# Substitutions in a minibinder against a Kitasatospora anti-sigma factor antagonist

The starting design is a three-helix minibinder of 69 residues, modelled against an anti-sigma factor antagonist from Kitasatospora.

Target sequence: MIDDEAFTVTVYDSDAGPVLACAGDLDLDTAPQLAAALEHALAARPAVLHIDLNDVDFISSSGLNVLLHARMDSEGAGCALWLTRPSQAATHLLEITGAGKVFTVTAELPAVR

Starting design: SIERYVEFARDPENLEFVRRYARELRREVERYAARYRASGSARARERYEKARERYERLRRAIEIVEAEQ

The two are predicted to dock like this:
């Protein structure tokens, strides 16, 4: 049975666009929650969309899959996708895959509106 | 679809990322396979099969792009 407190997505507005704040474990079982939030956010065709990874305690390759799909979908929607404040776990996976050449990664989160 | 992955991977920097990502996904497939062998549970089998499908699709996309090179 999957542990419910393993992953959450909180959506809010910022002065630089919407933010999807992720917390917990991002894996095969929890990735659909983020995928659904991304689909909804991208349907509005924002100029910029932030995925905040500061509180992601664990990320598996399945978690990276949803980010890759978001990267491809954002390009089609004309949306700049930013990965912000990656936790140590997220940073590790991004480094070993060389994701910094594919994703825009920043240390800063825009102000809450 | 596999076509989105192929188009993405035609950019050389994206291809390098996809190759490294495929290696990490293969390791995940191996971990799920080991868990399935240990438990035999339907849930472990499902996780293994889903991870393997993701890996195989990505691997095929890499093969297609490399054949074009």
């Amino acid at each position: 049975m999957i542990d419910d407190e393993a992953f959450t997505v909180t959506v809010y507005d910022s002065d630089a666009g919407p933010v999807l704040a992720c917390a917990g474990d991002l894996d095969l079982d929890t990735a659909p929650q983020l995928a659904a939030a991304l689909e909804h956010a991208l349907a509005a065709r924002p100029a910029v969309l932030h995925i905040d990874l500061n509180d992601v305690d664990f990320i598996s390759s399945s978690g990276l899959n949803v980010l890759l799909h978001a990267r491809m979908d954002s390009e089609g929607a004309g949306c700049a996708l930013w990965l912000t404040r990656p936790s140590q776990a997220a940073t590790h996976l991004l480094e070993i895959t060389g994701a910094g050449k594919v994703f825009t990664v920043t240390a800063e989160l825009p102000a809450v509106r | 679809s596999i076509e989105r992955y192929v188009e993405f991977a035609r950019d050389p920097e994206n291809l390098e990322f996809v190759r490294r990502y495929a290696r990490e996904l293969r390791r995940e497939v191996e971990r799920y396979a080991a868990r399935y062998r240990a438990s035999g549970s339907a849930r472990a089998r499902e996780r293994y099969e889903k991870a393997r499908e993701r890996y195989e699709r990505l691997r095929r996309a890499i093969e297609i792009v490399e054949a074009e090179q």

The binder's first two helices cover a largely hydrophobic target surface that includes Leu64, Leu68, Met72 and Val102. Its third helix lies by the target loop bearing Leu28 and Asp29. All structures and binding effects here are computed estimates that only experiments could confirm.

Each mutant is made from and compared with the template, the best design so far. Substituted positions always belong to the binder.

## Glu28 to Asp

Problem: Glu28, in helix 2, hydrogen-bonds to target Ser62 and the backbone of Ser61. Label Glu28 to Asp as a predicted gain, loss or neutral change in binding.

Solution: Neutral, so the template stays. Asp28 hydrogen-bonds to Ser61, while the binder's Arg54 picks up a bond to Ser62. The shorter carboxylate apparently still suits these serines.

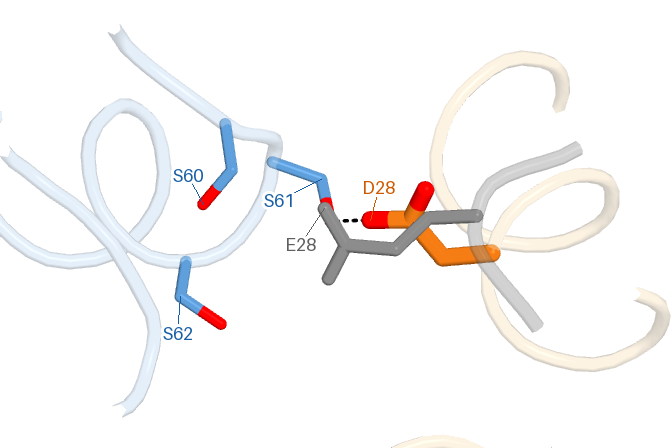
Glu28 to Asp beside target Ser60, Ser61 and Ser62, with the old side chain gray, the new one orange and target residues blue. Dashes in these pictures mark polar contacts in a single prediction; the description keeps to bonds found in a majority of the models.

## Arg43 to Leu

Problem: Arg43, in helix 3, forms a salt bridge with target Asp29. Tell me if Arg43 to Leu compromises predicted binding.

Solution: Yes, modelled binding is compromised. Leu43 has no lasting contact with the target. An uncharged side chain cannot pair with Asp29, which probably explains the loss.

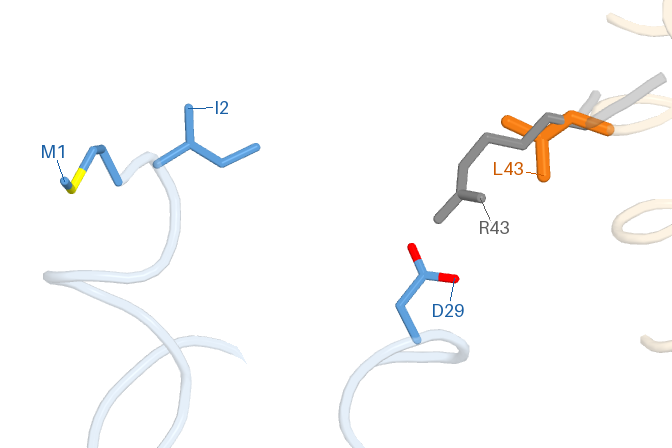
Arg43 to Leu with target Met1, Ile2 and Asp29.

## Glu28 to Leu

Problem: Glu28 rests against target Ser61 and hydrogen-bonds to both it and Ser62. Is Glu28 to Leu tolerated without loss of predicted affinity?

Solution: No, computed affinity drops sharply, and the binder cannot be placed reliably. Leucine's side chain accepts no hydrogen bonds, so it likely leaves the serines without the partner that Glu or Asp supplies.

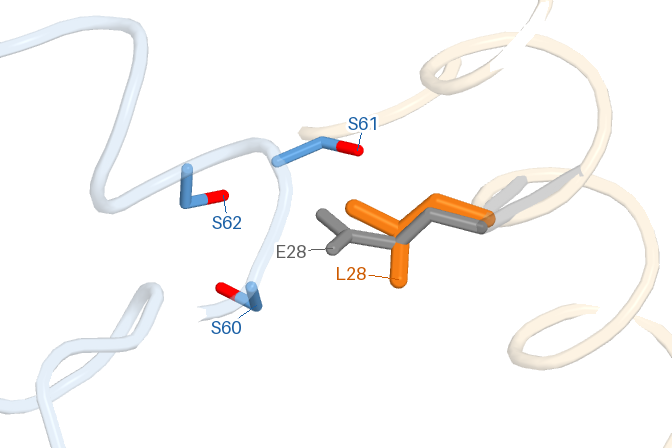
Glu28 to Leu, laid onto the template's pose, near target Ser60, Ser61 and Ser62.

## Phe8 to Lys and Leu25 to Tyr

Problem: Phe8, in helix 1, nestles among target Leu68, Arg71, Met72 and Val102. Leu25, in helix 2, touches target Ser61. Is Phe8 to Lys with Leu25 to Tyr a predicted gain of affinity?

Solution: No, the pair greatly reduces modelled affinity, and the binding position becomes uncertain. Losing the ring at position 8 or crowding Ser61 with tyrosine could each be responsible.

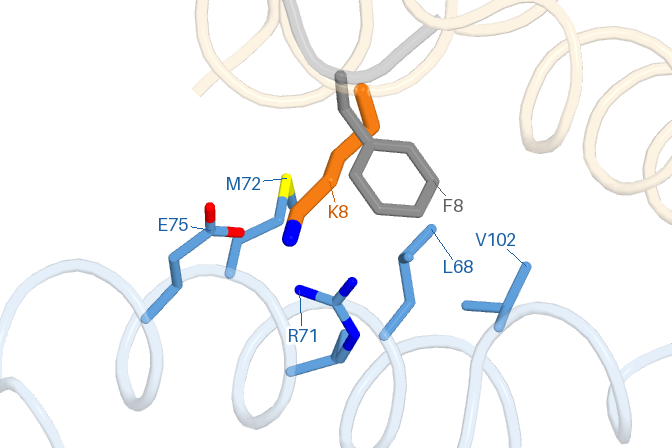
Phe8 to Lys, laid onto the template's pose, among target Leu68, Arg71, Met72, Glu75 and Val102.

## Phe17 to Leu

Problem: Phe17, in helix 2, fills a pocket lined by target Leu64, Leu68, Thr97, Ala99, Val102 and Phe103. I need a binder predicted to be at least as good as the template. Does Phe17 to Leu clear that bar?

Solution: No, it falls far short. Leu17 keeps Leu68, Ala99 and Val102 and adds Gly98, but no longer reaches Leu64, Thr97 or Phe103. Hydrophobicity alone seems insufficient where a larger ring fits.

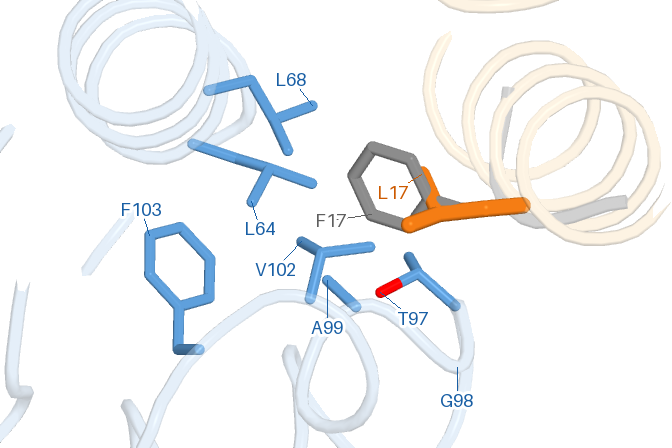
Phe17 to Leu among target Leu64, Leu68, Thr97, Gly98, Ala99, Val102 and Phe103.

## Tyr5 to Leu and Phe17 to Gln

Problem: Tyr5, in helix 1, hydrogen-bonds to target Asn65 and His69 and leans on Met72, while Phe17 occupies the hydrophobic pocket. Label Tyr5 to Leu with Phe17 to Gln as a predicted gain, loss or neutral change.

Solution: A large loss, with no dependable placement of the binder. The mutant gives up the tyrosine hydroxyl and offers the pocket a polar amide. Both may hurt, but their shares cannot be separated here.

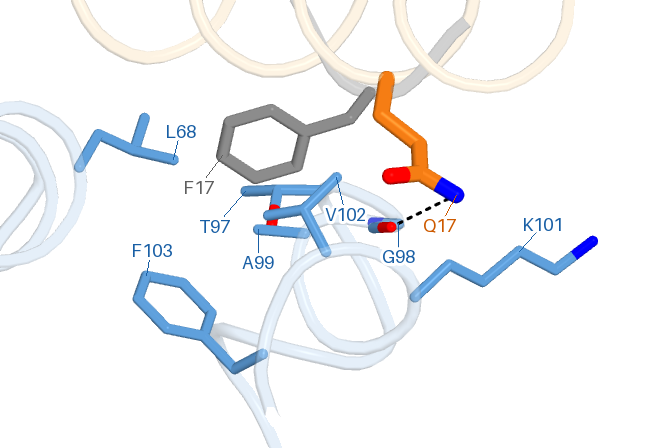
Phe17 to Gln with target Leu68, Thr97, Gly98, Ala99, Lys101, Val102 and Phe103.

## Glu28 to Ile

Problem: Glu28 points its carboxylate at target Ser61 and Ser62. Tell me if Glu28 to Ile compromises predicted binding.

Solution: Yes, severely, and the modelled arrangement is unreliable. Isoleucine branches differently from leucine yet fares similarly, suggesting that the missing polar group matters more than shape.

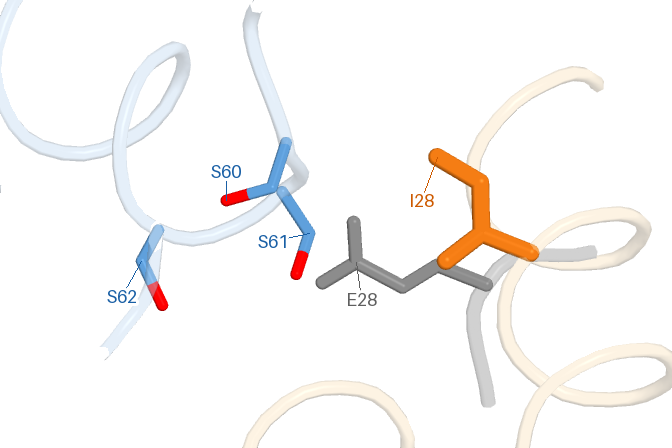
Glu28 to Ile beside target Ser60, Ser61 and Ser62.

## Phe8 to Leu

Problem: The ring of Phe8 spans target Leu68, Arg71, Met72 and Val102. Is Phe8 to Leu tolerated without loss of predicted affinity?

Solution: No, expected affinity falls steeply, and no trustworthy binding position emerges. Even a hydrophobic replacement is costly on its own, so this patch probably needs a broad, flat ring, which both leucine and lysine lack.

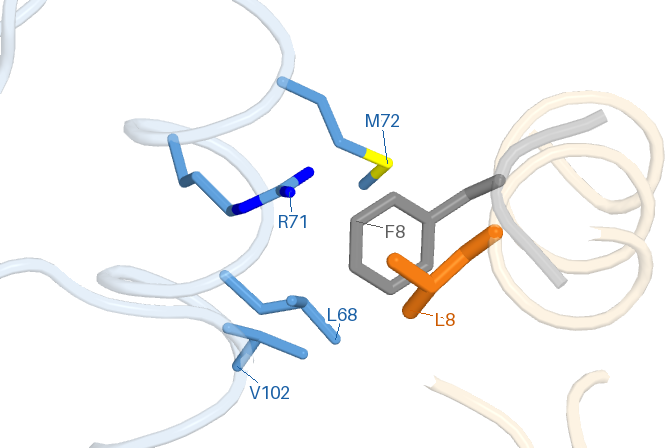
Phe8 to Leu among target Leu68, Arg71, Met72 and Val102.

## Arg20 to Ile and Arg54 to Lys

Problem: Arg20, in helix 2, touches target Thr97. Arg54, in helix 3, lies against target Leu28 and Asn65. Does Arg20 to Ile with Arg54 to Lys give a predicted gain of affinity?

Solution: No, it reduces computed affinity. Both new residues keep the old partners, although the binder's Phe17 loses touch with target Leu64. The contacts do not clearly explain the decline or assign it to either substitution.

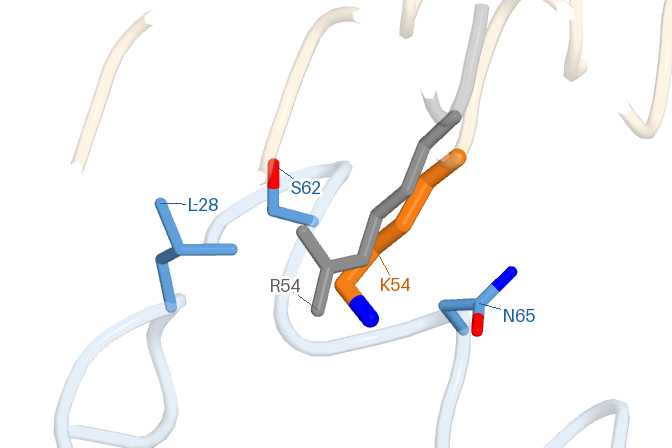
Arg54 to Lys near target Leu28, Ser62 and Asn65.

## Arg4 to Tyr

Problem: Arg4, in helix 1, rests on target Met72 and forms a salt bridge with Asp73. I need predicted binding at least as good as the template's. Does Arg4 to Tyr deliver it?

Solution: No, it misses by a wide margin. Tyr4 still touches Met72, but the salt bridge is gone. The binder's Tyr5 also loses its hydrogen bond to target His69, and Phe17 its contact with target Leu64. The charge pair likely helps seat helix 1.

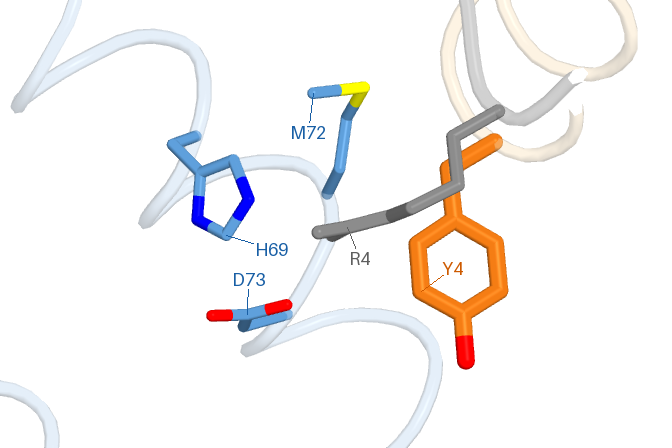
Arg4 to Tyr beside target His69, Met72 and Asp73.

## Phe17 to Gln and Arg43 to Gln

Problem: Phe17 sits in the pocket by target Leu68 and Val102, and Arg43 pairs with target Asp29. Label Phe17 to Gln with Arg43 to Gln as a predicted gain, loss or neutral change.

Solution: A heavy loss, leaving the binder's placement in doubt. Pocket filling and a charge pair are removed together. The result for Leu17 makes the missing ring a plausible cause, though neither glutamine is tested alone.

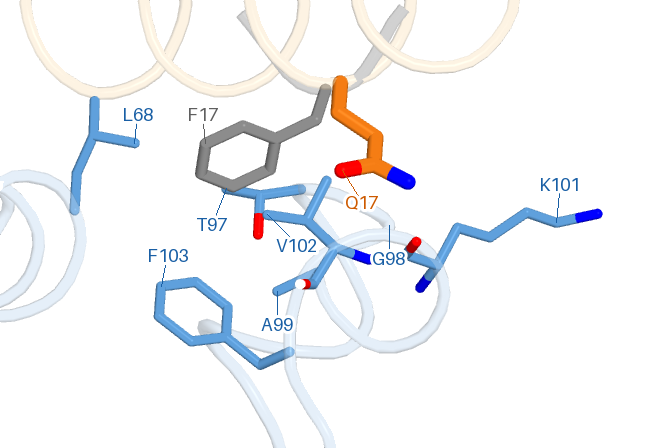
Phe17 to Gln, laid onto the template's pose, with target Leu68, Thr97, Gly98, Ala99, Lys101, Val102 and Phe103.

## Ser1 to Met

Problem: Ser1, at the binder's N-terminus, has no persistent target contact. Tell me if Ser1 to Met compromises predicted binding.

Solution: It doesn't; modelled binding strengthens, and this mutant becomes the template. The binder's Met1 also stays clear of the target, while Arg54 newly touches target Ser62. These contacts offer no clear reason for the gain.

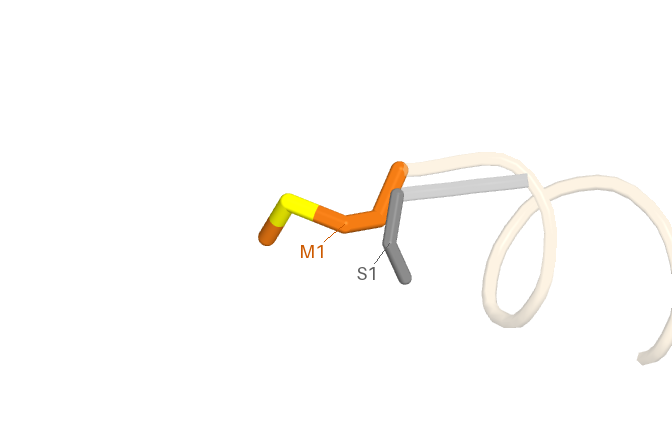
Ser1 to Met, with no target residue close enough to be drawn.

## Arg54 to Leu

Problem: In the template carrying Met1, Arg54 touches target Leu28, Ser62 and Asn65. Is Arg54 to Leu tolerated without loss of predicted affinity?

Solution: Yes, and computed affinity even improves, so Leu54 is carried forward. It keeps Ser62 and Asn65 but releases Leu28. Elsewhere, the binder's Tyr5 reaches target Leu68, and Arg47 gains a salt bridge with target Asp27. A compact, uncharged side chain may settle here more readily than a long, charged one.

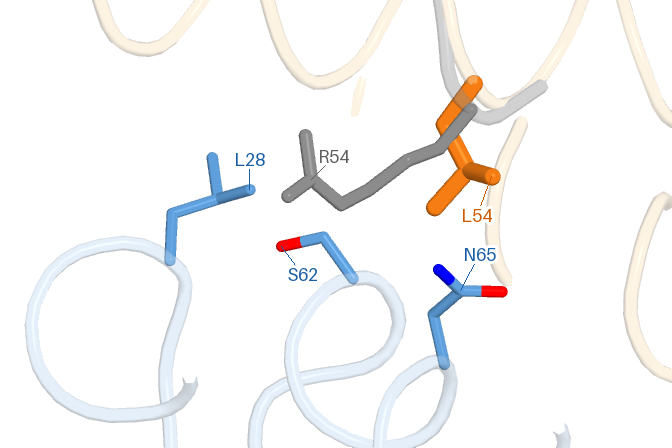
Arg54 to Leu near target Leu28, Ser62 and Asn65.

## Tyr21 to Met and Leu25 to Ala

Problem: In helix 2, Tyr21 hydrogen-bonds to the target backbone at Ser61 and Asn65 and touches Leu64, Leu68 and Thr97. Leu25 meets target Ser61 and Ser62. Is Tyr21 to Met with Leu25 to Ala a predicted gain of affinity?

Solution: Yes, modelled affinity improves, and both substitutions join the template. Met21 lies against Leu64, Asn65 and Leu68 without the old hydrogen bonds, and Ala25 only grazes Ser61. The binder's Arg47 loses its bridge to target Asp27. Reduced bulk may let helix 2 sit more comfortably, but neither substitution can be credited alone.

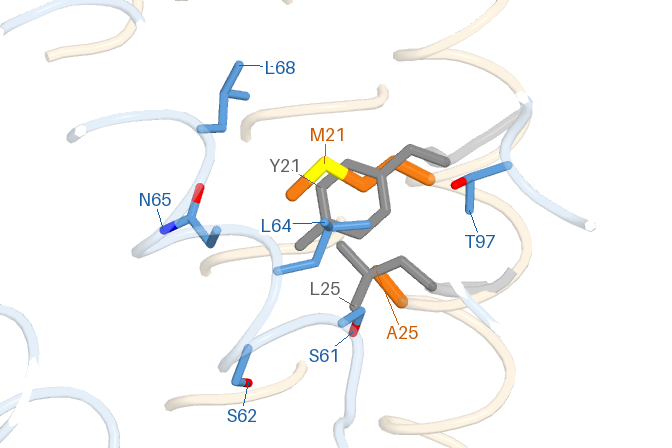
Tyr21 to Met and Leu25 to Ala with target Ser61, Ser62, Leu64, Asn65, Leu68 and Thr97.

## Tyr5 to Leu

Problem: Tyr5 now hydrogen-bonds to target Asn65 and His69 and contacts Leu68. I need a binder expected to match the template at least. Does Tyr5 to Leu qualify?

Solution: No, it falls short in predicted binding. Leu5 merely brushes Leu68 and Met72. Tyrosine's reach and hydroxyl probably both matter beside Asn65 and His69.

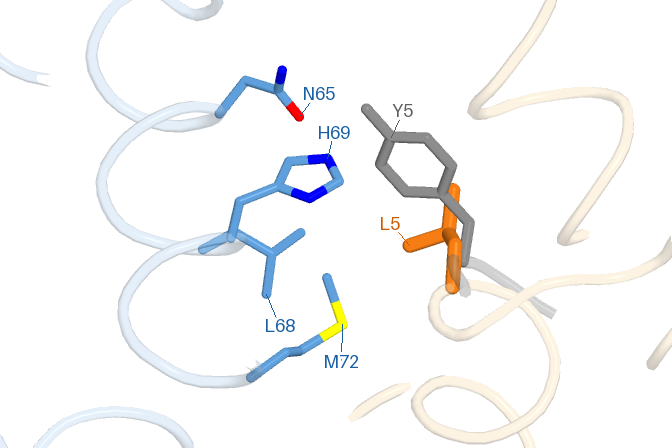
Tyr5 to Leu among target Asn65, Leu68, His69 and Met72.

## Arg43 to Lys

Problem: In the current template, Arg43 makes only glancing contact with target Asp29. Label Arg43 to Lys as a predicted gain, loss or neutral change.

Solution: Neutral, and the template is kept. Lys43 has no lasting target contact, while the binder's Arg47 lies closer against Asp29. Unlike the earlier leucine, lysine preserves the charge, and by now there is apparently little direct contact to lose.

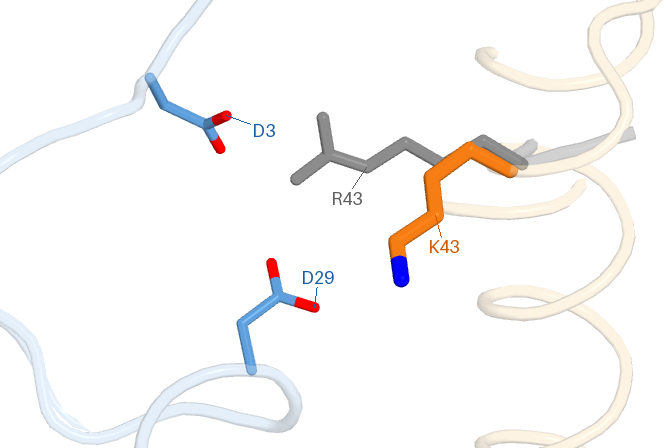
Arg43 to Lys near target Asp3 and Asp29.

## What this target wants from a binder

The best design combines Ser1 to Met, Tyr21 to Met, Leu25 to Ala and Arg54 to Leu. Its predicted binding is far better than the starting design's, and its interface is modelled with confidence.

Final design: MIERYVEFARDPENLEFVRRMAREARREVERYAARYRASGSARARERYEKARELYERLRRAIEIVEAEQ

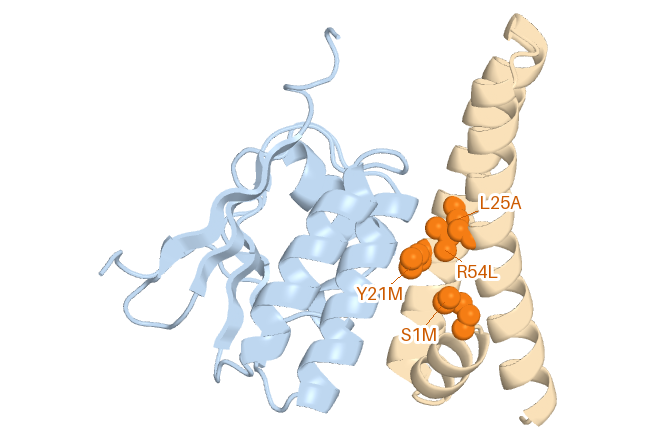
The final complex, with the target pale blue, the binder pale orange and side chains that differ from the start as orange spheres.

The predictions favor aromatic rings at binder positions 8 and 17, on the hydrophobic surface around target Leu68 and Val102. They also favor Tyr5 bonding to target Asn65 and His69, Arg4 pairing with target Asp73, and a carboxylate at position 28 facing the target's serines. Positive charge near target Asp29 appears useful, with Arg47 holding that salt bridge in the final design.

Smaller nonpolar residues are preferred at position 54 and, as a pair, at 21 and 25. Met1 is favored for reasons the contacts leave unexplained. The models argue against replacing the rings at 5, 8 or 17 with leucine, putting a hydrophobic residue at 28, or removing the charge at 4 or 43.